The target is a STAS/SEC14 domain-containing protein from Marinicauda algicola, and the sequence used here may represent just one domain of it. The binding site is a helical surface that mixes nonpolar side chains with polar and charged ones. The binder is a nanobody of 112 residues, numbered sequentially along its chain and not by an antibody scheme. All structures and effects on binding described here are computed predictions, not laboratory measurements.

Target sequence: MDHCAPPGAEIDYDGGLRALVVTVRGDRTVEMARSLMAAMQERMRAHGTNRLLFDGREAAYQLDLQESIDAFLDISRAAEGWQIALLFALDQRETGVIMQTTGTTRWNLVRLFHDVQAARDWLAGTSD

Starting nanobody: EVQLVESGGGLVQAGGSLRLSCVASGIILEDFILAWYRQPPGNERDWVATIIAEFTYYADSVKGRFTVSRDNAKNTLYLQMNSLEPEDTATYYCWDYFDRIWGQGTLVTVSS

In the starting design, which is the first running best, the binder's Ile33 (CDR1) and Ile52 (CDR2) rest against the target's Ile69 and Thr101, while framework Trp47 lies against target Gln66. CDR2 also reaches the target's Leu65, Arg93, Glu94 and Val97, and CDR3 meets the target around Gln66, Asp74, Arg77 and Arg106. All mutations are in the binder.

The interaction between the target and the I52A+F55R mutant is predicted to suffer greatly. Ile52 lies against the target's Ile69, Ile98 and Thr101, and Phe55 against its Glu94 and Val97, but the mutant has no reliable docked position. Alanine probably leaves a gap, while arginine brings positive charge near target Arg93.

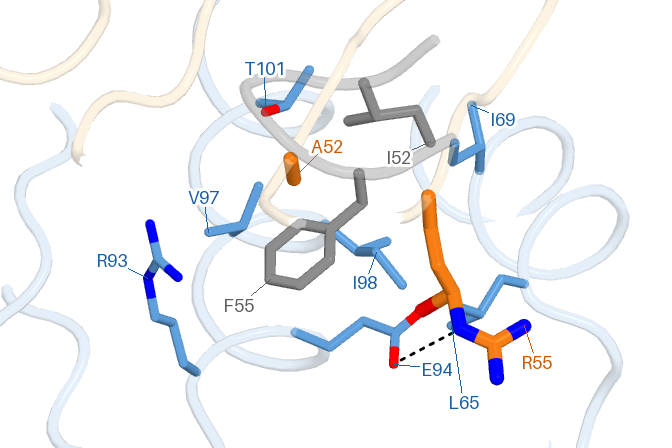
I52A+F55R near target Ile69, Glu94, Val97 and Ile98, with old side chains gray, new ones orange and target residues blue. Here and below, any dashes link polar atoms that lie close in one sampled model; the text follows the consensus of the predictions, so the two can differ.

E54D+F55L in the binder likely gives better binding than the running best. Asp54 keeps the salt bridge to target Arg93, and Leu55 covers target Glu94 and Val97 as phenylalanine did. The contacts do not explain the gain, although smaller side chains may fit this part of CDR2 more easily. This mutant becomes the running best.

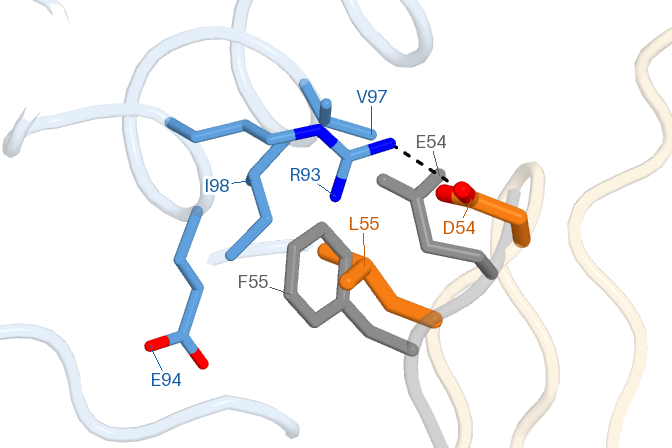
E54D+F55L beside target Arg93, Glu94 and Val97.

With D54N+Y97H, the binder may well bind the target less avidly. Neutral Asn54 gives up the salt bridge to target Arg93 and only grazes Val97. In CDR3, His97 stays against target Ile69 but trades tyrosine's hydrogen bond to Gln66 for one to Asp70. Either change could be responsible.

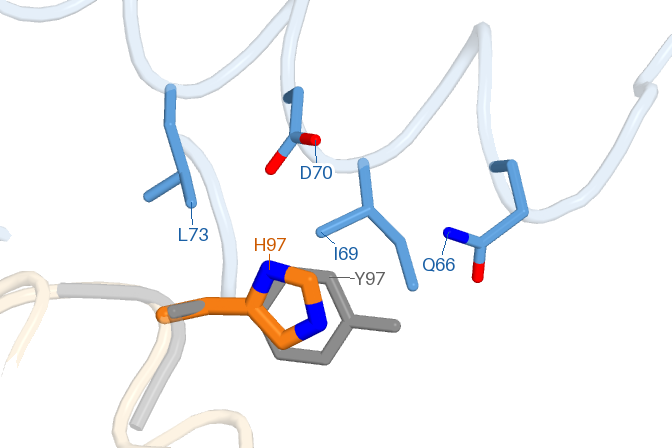
Y97H with target Gln66, Ile69 and Asp70.

When introduced into this binder, I33V+L55W+Y57S+R100N is predicted to impair binding severely. No dependable complex emerges. Serine lacks the ring that Tyr57 lays against target Leu65 and Glu94, and asparagine lacks the charge that pairs Arg100 with target Asp74. The smaller Val33 and bulkier Trp55 may disturb packing too.

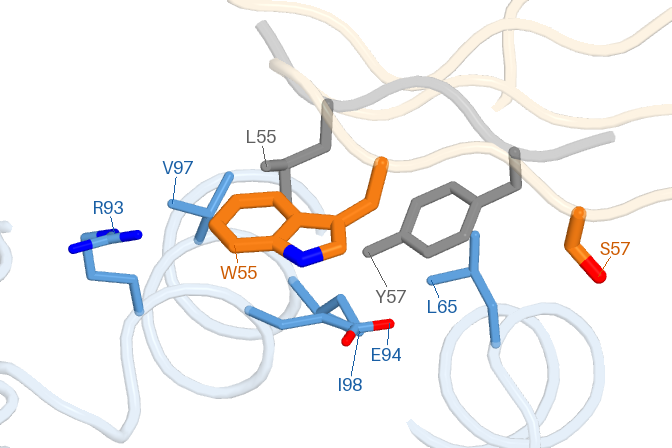
L55W and Y57S near target Leu65, Glu94 and Val97.

If I33H+I52M+A53L+L55V is introduced, binding is expected to weaken sharply. The mutant cannot be placed with confidence. Polar histidine replaces an isoleucine seated on target Ile69, Thr101 and Thr102, while neighboring CDR2 side chains facing target Val97 and Ile98 all change shape, plausibly spoiling a close fit.

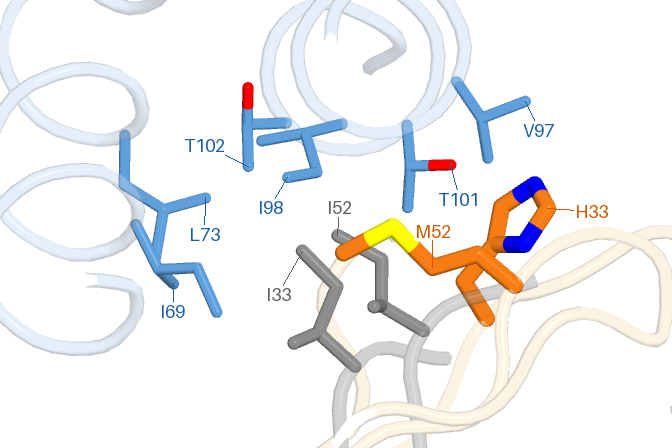
I33H and I52M near target Ile69, Ile98, Thr101 and Thr102.

What I33V+Y57F does to predicted binding, relative to the running best, is reduce it. Val33, shorter by a methyl group, still reaches target Ile69 but loses Thr101 and Thr102. Phe57 remains against target Leu65 and Glu94 without tyrosine's hydrogen bond to the latter. A new contact between binder Ile52 and target Ile69 evidently does not compensate.

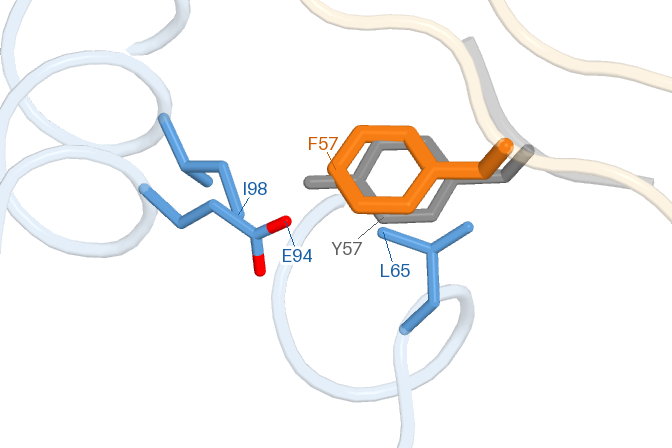
Y57F with target Leu65, Glu94 and Ile98.

The interaction between the target and the I33V+D54E+L55K+Y57F mutant is modelled as far weaker. Its docking is uncertain. Glu54 already served in the starting design, and Val33 with Phe57 still allowed a complex, so suspicion falls on Lys55, which puts a charge where leucine meets target Val97.

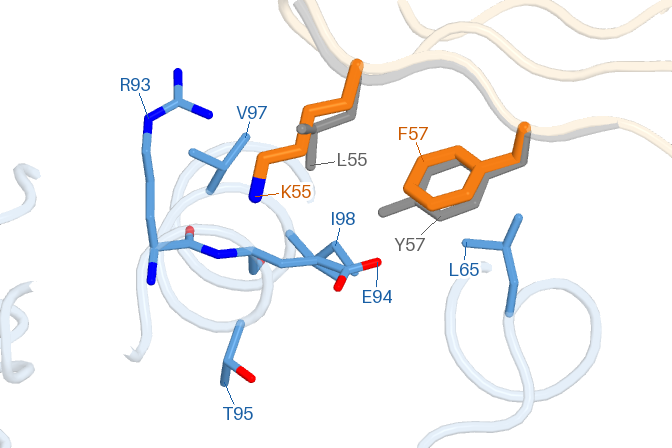
L55K and Y57F overlaid on the earlier design's pose, near target Leu65, Arg93, Glu94 and Val97.

L29V+Y57F+F98V+D99N in the binder likely improves on the running best. Val98 gives up Phe98's backbone hydrogen bond to target Arg77 but nestles against Leu73 and Thr105. Asn99 loses the salt bridge to target Arg106. Binder Arg100 leaves target Asp74, but also escapes the like charge of Arg77. Position 29 makes no lasting contact, and Phe57 again lacks the hydrogen bond to target Glu94.

The gain may reflect a better-seated CDR3, though no single mutation can be credited. Since Phe57 is tolerated here, Val33 is the likelier cause of the I33V+Y57F setback. This mutant becomes the running best.

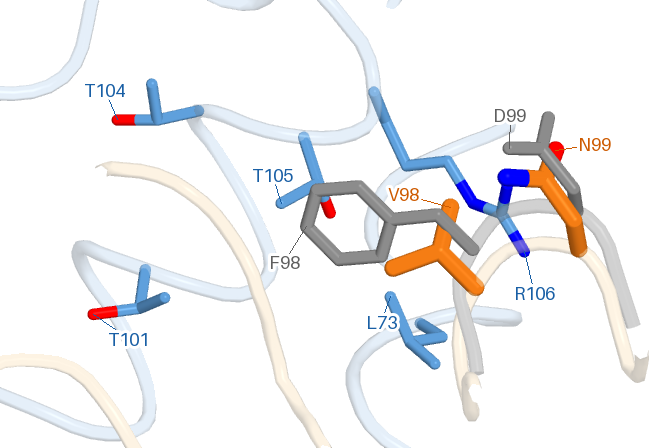
F98V and D99N with target Leu73, Thr105 and Arg106.

With Y97G+V98Q, the binder may well bind much less avidly. Glycine removes the ring that lies against target Gln66 and Ile69, along with the hydrogen bond to Gln66. Polar Gln98 merely brushes target Leu73 and Thr101, and binder Ile33 loses target Thr102. Arg100 regains its salt bridge to target Asp74, apparently a poor substitute for the lost packing.

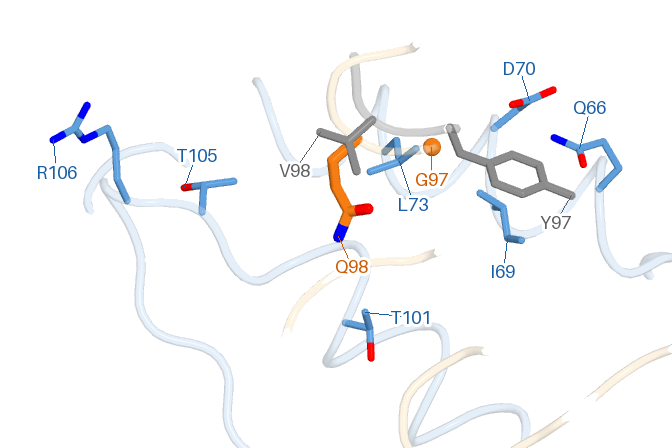
Y97G+V98Q near target Gln66, Ile69, Leu73 and Thr105.

When introduced into this binder, I33P+F57K+Y97L+V98P is expected to impair binding drastically. No credible binding position is found. The rings facing target Leu65 and Ile69 are gone, and proline, which restricts the backbone, may distort both CDR1 and CDR3.

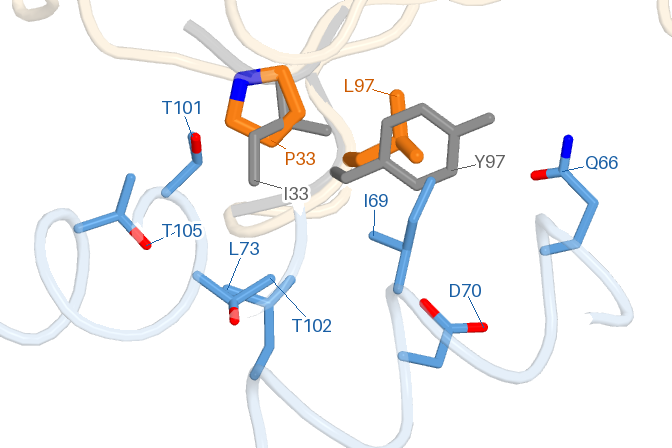
I33P and Y97L overlaid on the earlier design's pose, near target Gln66, Ile69 and Thr102.

If F32A+D54E+F57H+R100K is introduced, predicted binding stays about the same. Lys100 forms a salt bridge with target Asp70, which arginine only skimmed. Glu54 keeps the pairing with target Arg93 and also leans on Val97. His57 stays against target Leu65 and exchanges packing on Glu94 for a hydrogen bond, while binder Thr50 gains one to target Gln66. Position 32 stays clear of the target. The added polar contacts bring no net benefit, and the running best stands.

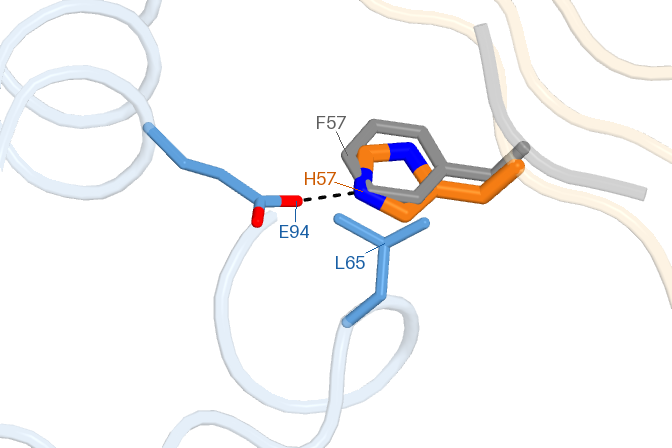
F57H with target Leu65 and Glu94.

What T50D+L55F does to computed binding is reduce it greatly. The complex is no longer well defined. Phe55 was accommodated in the starting design, so Asp50 is the stronger suspect: it replaces a threonine lying against target Leu65, and burying a carboxylate beside a hydrocarbon side chain is costly.

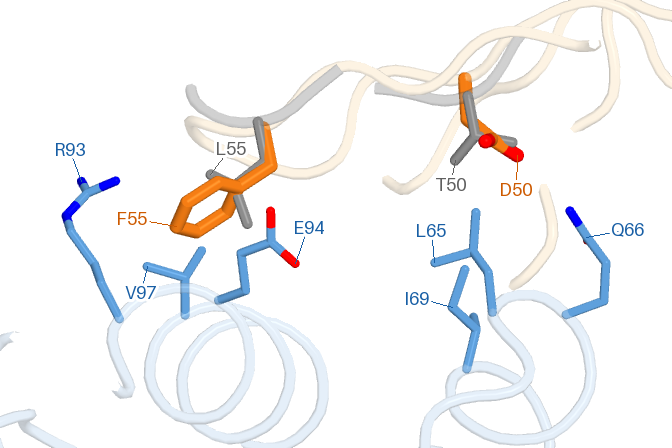
T50D+L55F overlaid on the earlier design's pose, near target Leu65, Glu94 and Val97.

The interaction between the target and the L55V+F57Y+Y97F+V98F mutant is predicted to suffer badly. It yields no trustworthy pose. Tyr57 and Phe98 restore starting residues, which directs attention to the other changes. Phe97 lacks the hydroxyl for bonding to target Gln66, and Val55 may be too short to cover target Val97.

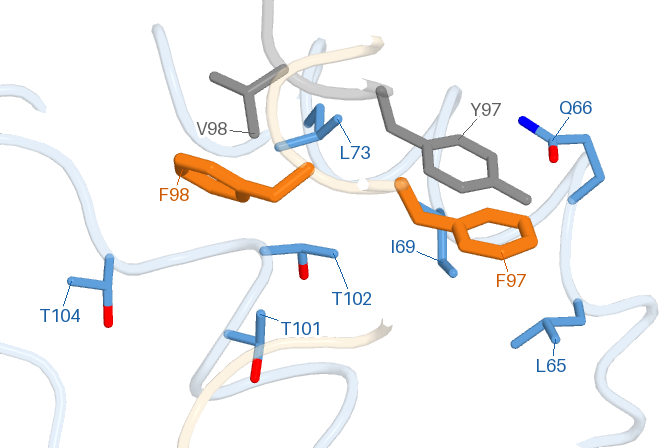
Y97F and V98F near target Gln66, Ile69 and Leu73.

F32A+R100K in the binder likely makes a better binder than the running best. Lys100 again turns a glancing contact with target Asp70 into a salt bridge. That is the visible change, but Ala32, despite making no steady contact, could help by altering CDR1. The same pair gave no gain alongside D54E+F57H, suggesting that those mutations together offset it. This mutant becomes the running best.

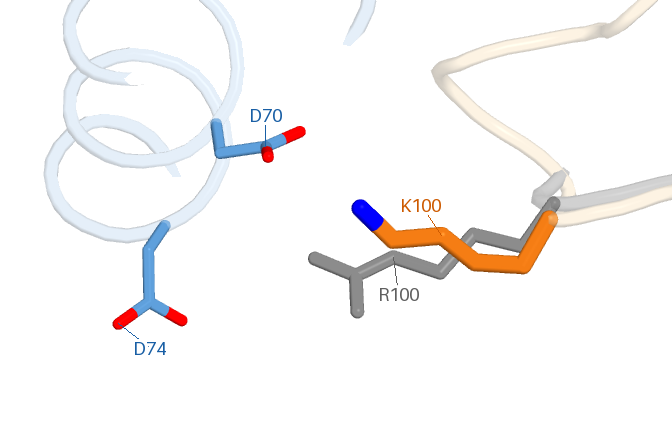
R100K with target Asp70 and Asp74.

With I33M+T50N+L55W+F57Y, the binder may well bind far less avidly. Met33 and Asn50 keep their predecessors' partners and Trp55 adds target Arg93, but Tyr57 loses steady contact. The binder's framework shifts too: Trp47 leaves target Leu65 and Gln66, and Tyr37 loses its hydrogen bond to Gln66. New contacts from binder Ile52 and Trp95 do not make up for this. The larger side chains may be tilting the nanobody out of its seat.

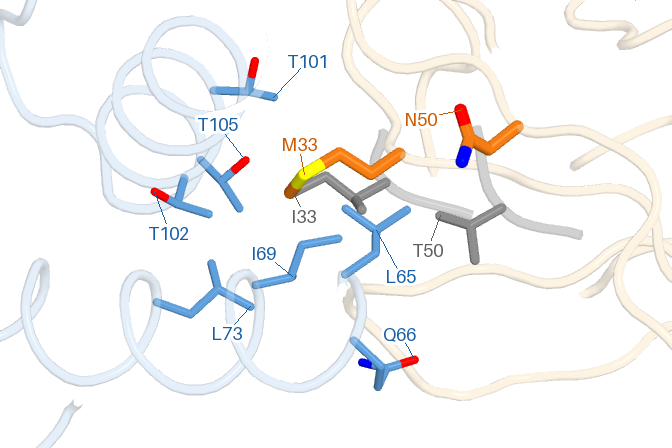
I33M and T50N near target Leu65, Gln66, Ile69 and Thr101.

When introduced into this binder, I52T+D54F+L55K+V98Q is predicted to impair binding heavily. No settled complex results. Phe54 cannot form a salt bridge with target Arg93, and the other mutations put polar or charged groups where aliphatic side chains meet target Ile98, Val97 and Leu73.

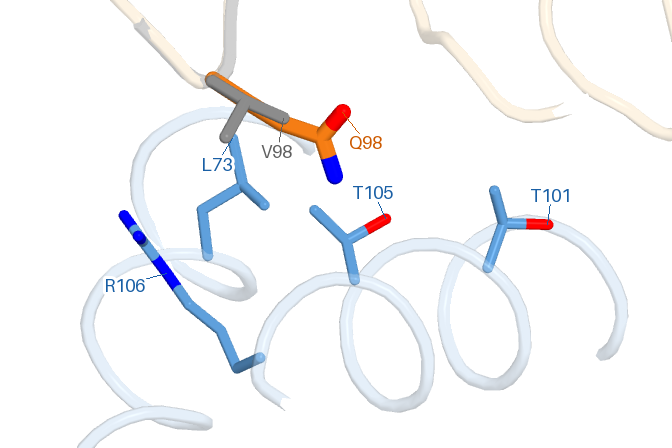
V98Q overlaid on the earlier design's pose, near target Leu73 and Thr105.

If Y97R+K100Q is introduced, binding is expected to weaken. Arg97 preserves the hydrogen bond to target Gln66, lies along Ile69 and Leu73, and takes over the Asp70 salt bridge as Gln100 disengages. However, it no longer presses against Gln66, and binder Tyr37 loses its hydrogen bond there. A flexible chain may support this region less well than a ring, though the loss of Lys100 could matter as well.

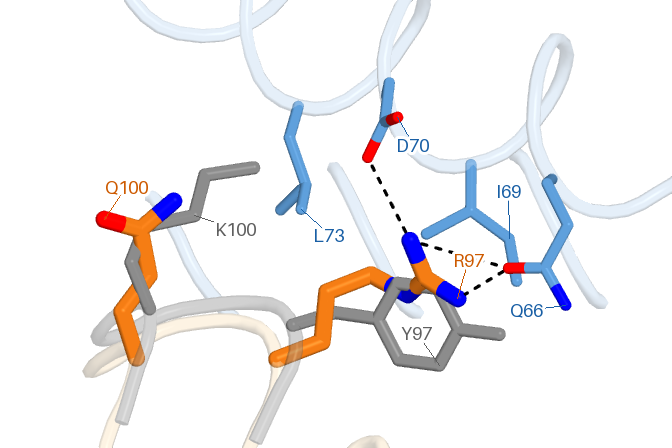
Y97R+K100Q with target Gln66, Ile69, Asp70 and Leu73.

What T50F+D54Q+L55P+Y97L does to predicted binding is reduce it steeply. The nanobody finds no convincing position. The mutations remove the charge facing target Arg93 and the hydroxyl facing Gln66, while Phe50 may crowd target Leu65 and Pro55 may bend CDR2.

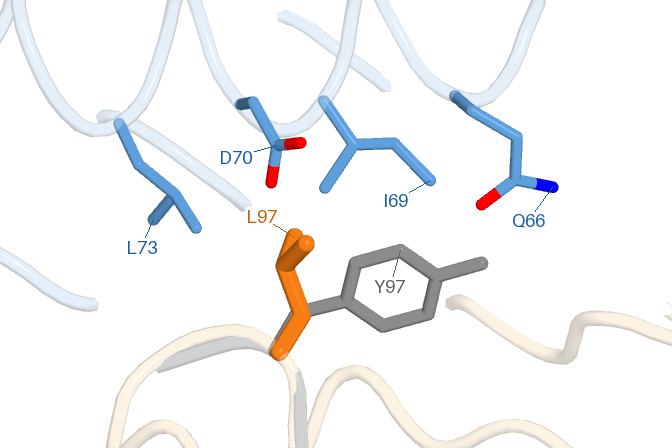
Y97L overlaid on the earlier design's pose, near target Gln66, Ile69 and Asp70.

The interaction between the target and the I52H+Y97K mutant is computed to be much poorer. Its placement is again unresolved. Histidine brings a polar ring to the contact with target Ile98 and Thr101, and lysine probably cannot reproduce tyrosine's broad contact with target Gln66 and Ile69.

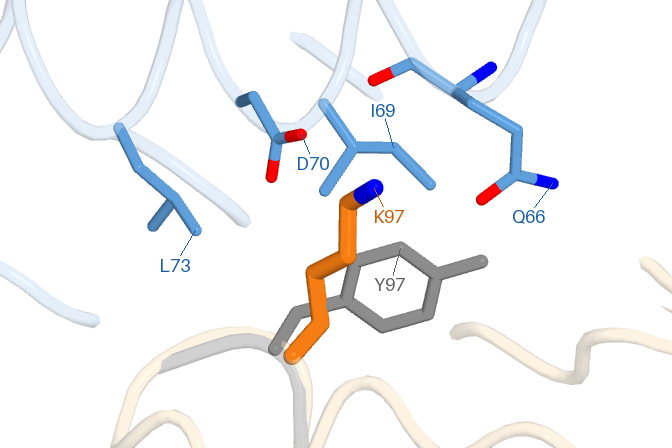
Y97K overlaid on the earlier design's pose, near target Gln66, Ile69 and Asp70.

The best design overall is therefore the one reached with F32A+R100K, which carries L29V+F32A+E54D+F55L+Y57F+F98V+D99N+R100K relative to the start. It is predicted to bind far better than the starting nanobody, with a confidently modelled interface.

Final nanobody: EVQLVESGGGLVQAGGSLRLSCVASGIIVEDAILAWYRQPPGNERDWVATIIADLTFYADSVKGRFTVSRDNAKNTLYLQMNSLEPEDTATYYCWDYVNKIWGQGTLVTVSS

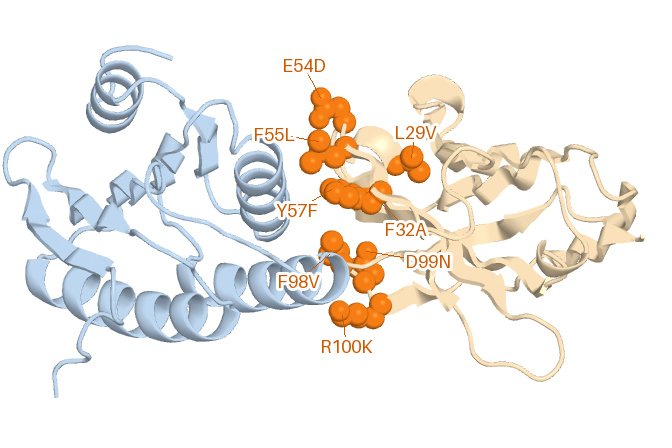
The whole final complex, with the target pale blue, the binder pale orange and side chains that differ from the start as orange spheres.

For this target, the predictions favor a closely fitted, largely nonpolar center. The binder's Ile33 covers target Ile69, Thr101 and Thr102, and its Ile52 covers Ile98 and Thr101. Moderately sized aliphatic residues flank them, with Leu55 on target Glu94 and Val97 and Val98 on target Leu73 and Thr105. Target Leu65 is met by a small, uncharged Thr50, by Trp47 and by a ring at 57, whose hydroxyl appears dispensable. Tyr97 supplies both a ring for target Ile69 and a hydrogen bond to Gln66, which framework Tyr37 also engages.

At the edges, the predictions favor an acidic residue at 54 for target Arg93 and lysine at 100 for target Asp70, whereas the original salt bridges to Asp74 and Arg106 can be spared. They disfavor replacing Ile33, Ile52 or Tyr97, placing charge at 50 or 55, and introducing tryptophan at 55 or proline into the contact loops. Because every mutant combines several mutations, these preferences are inferences from the pattern as a whole.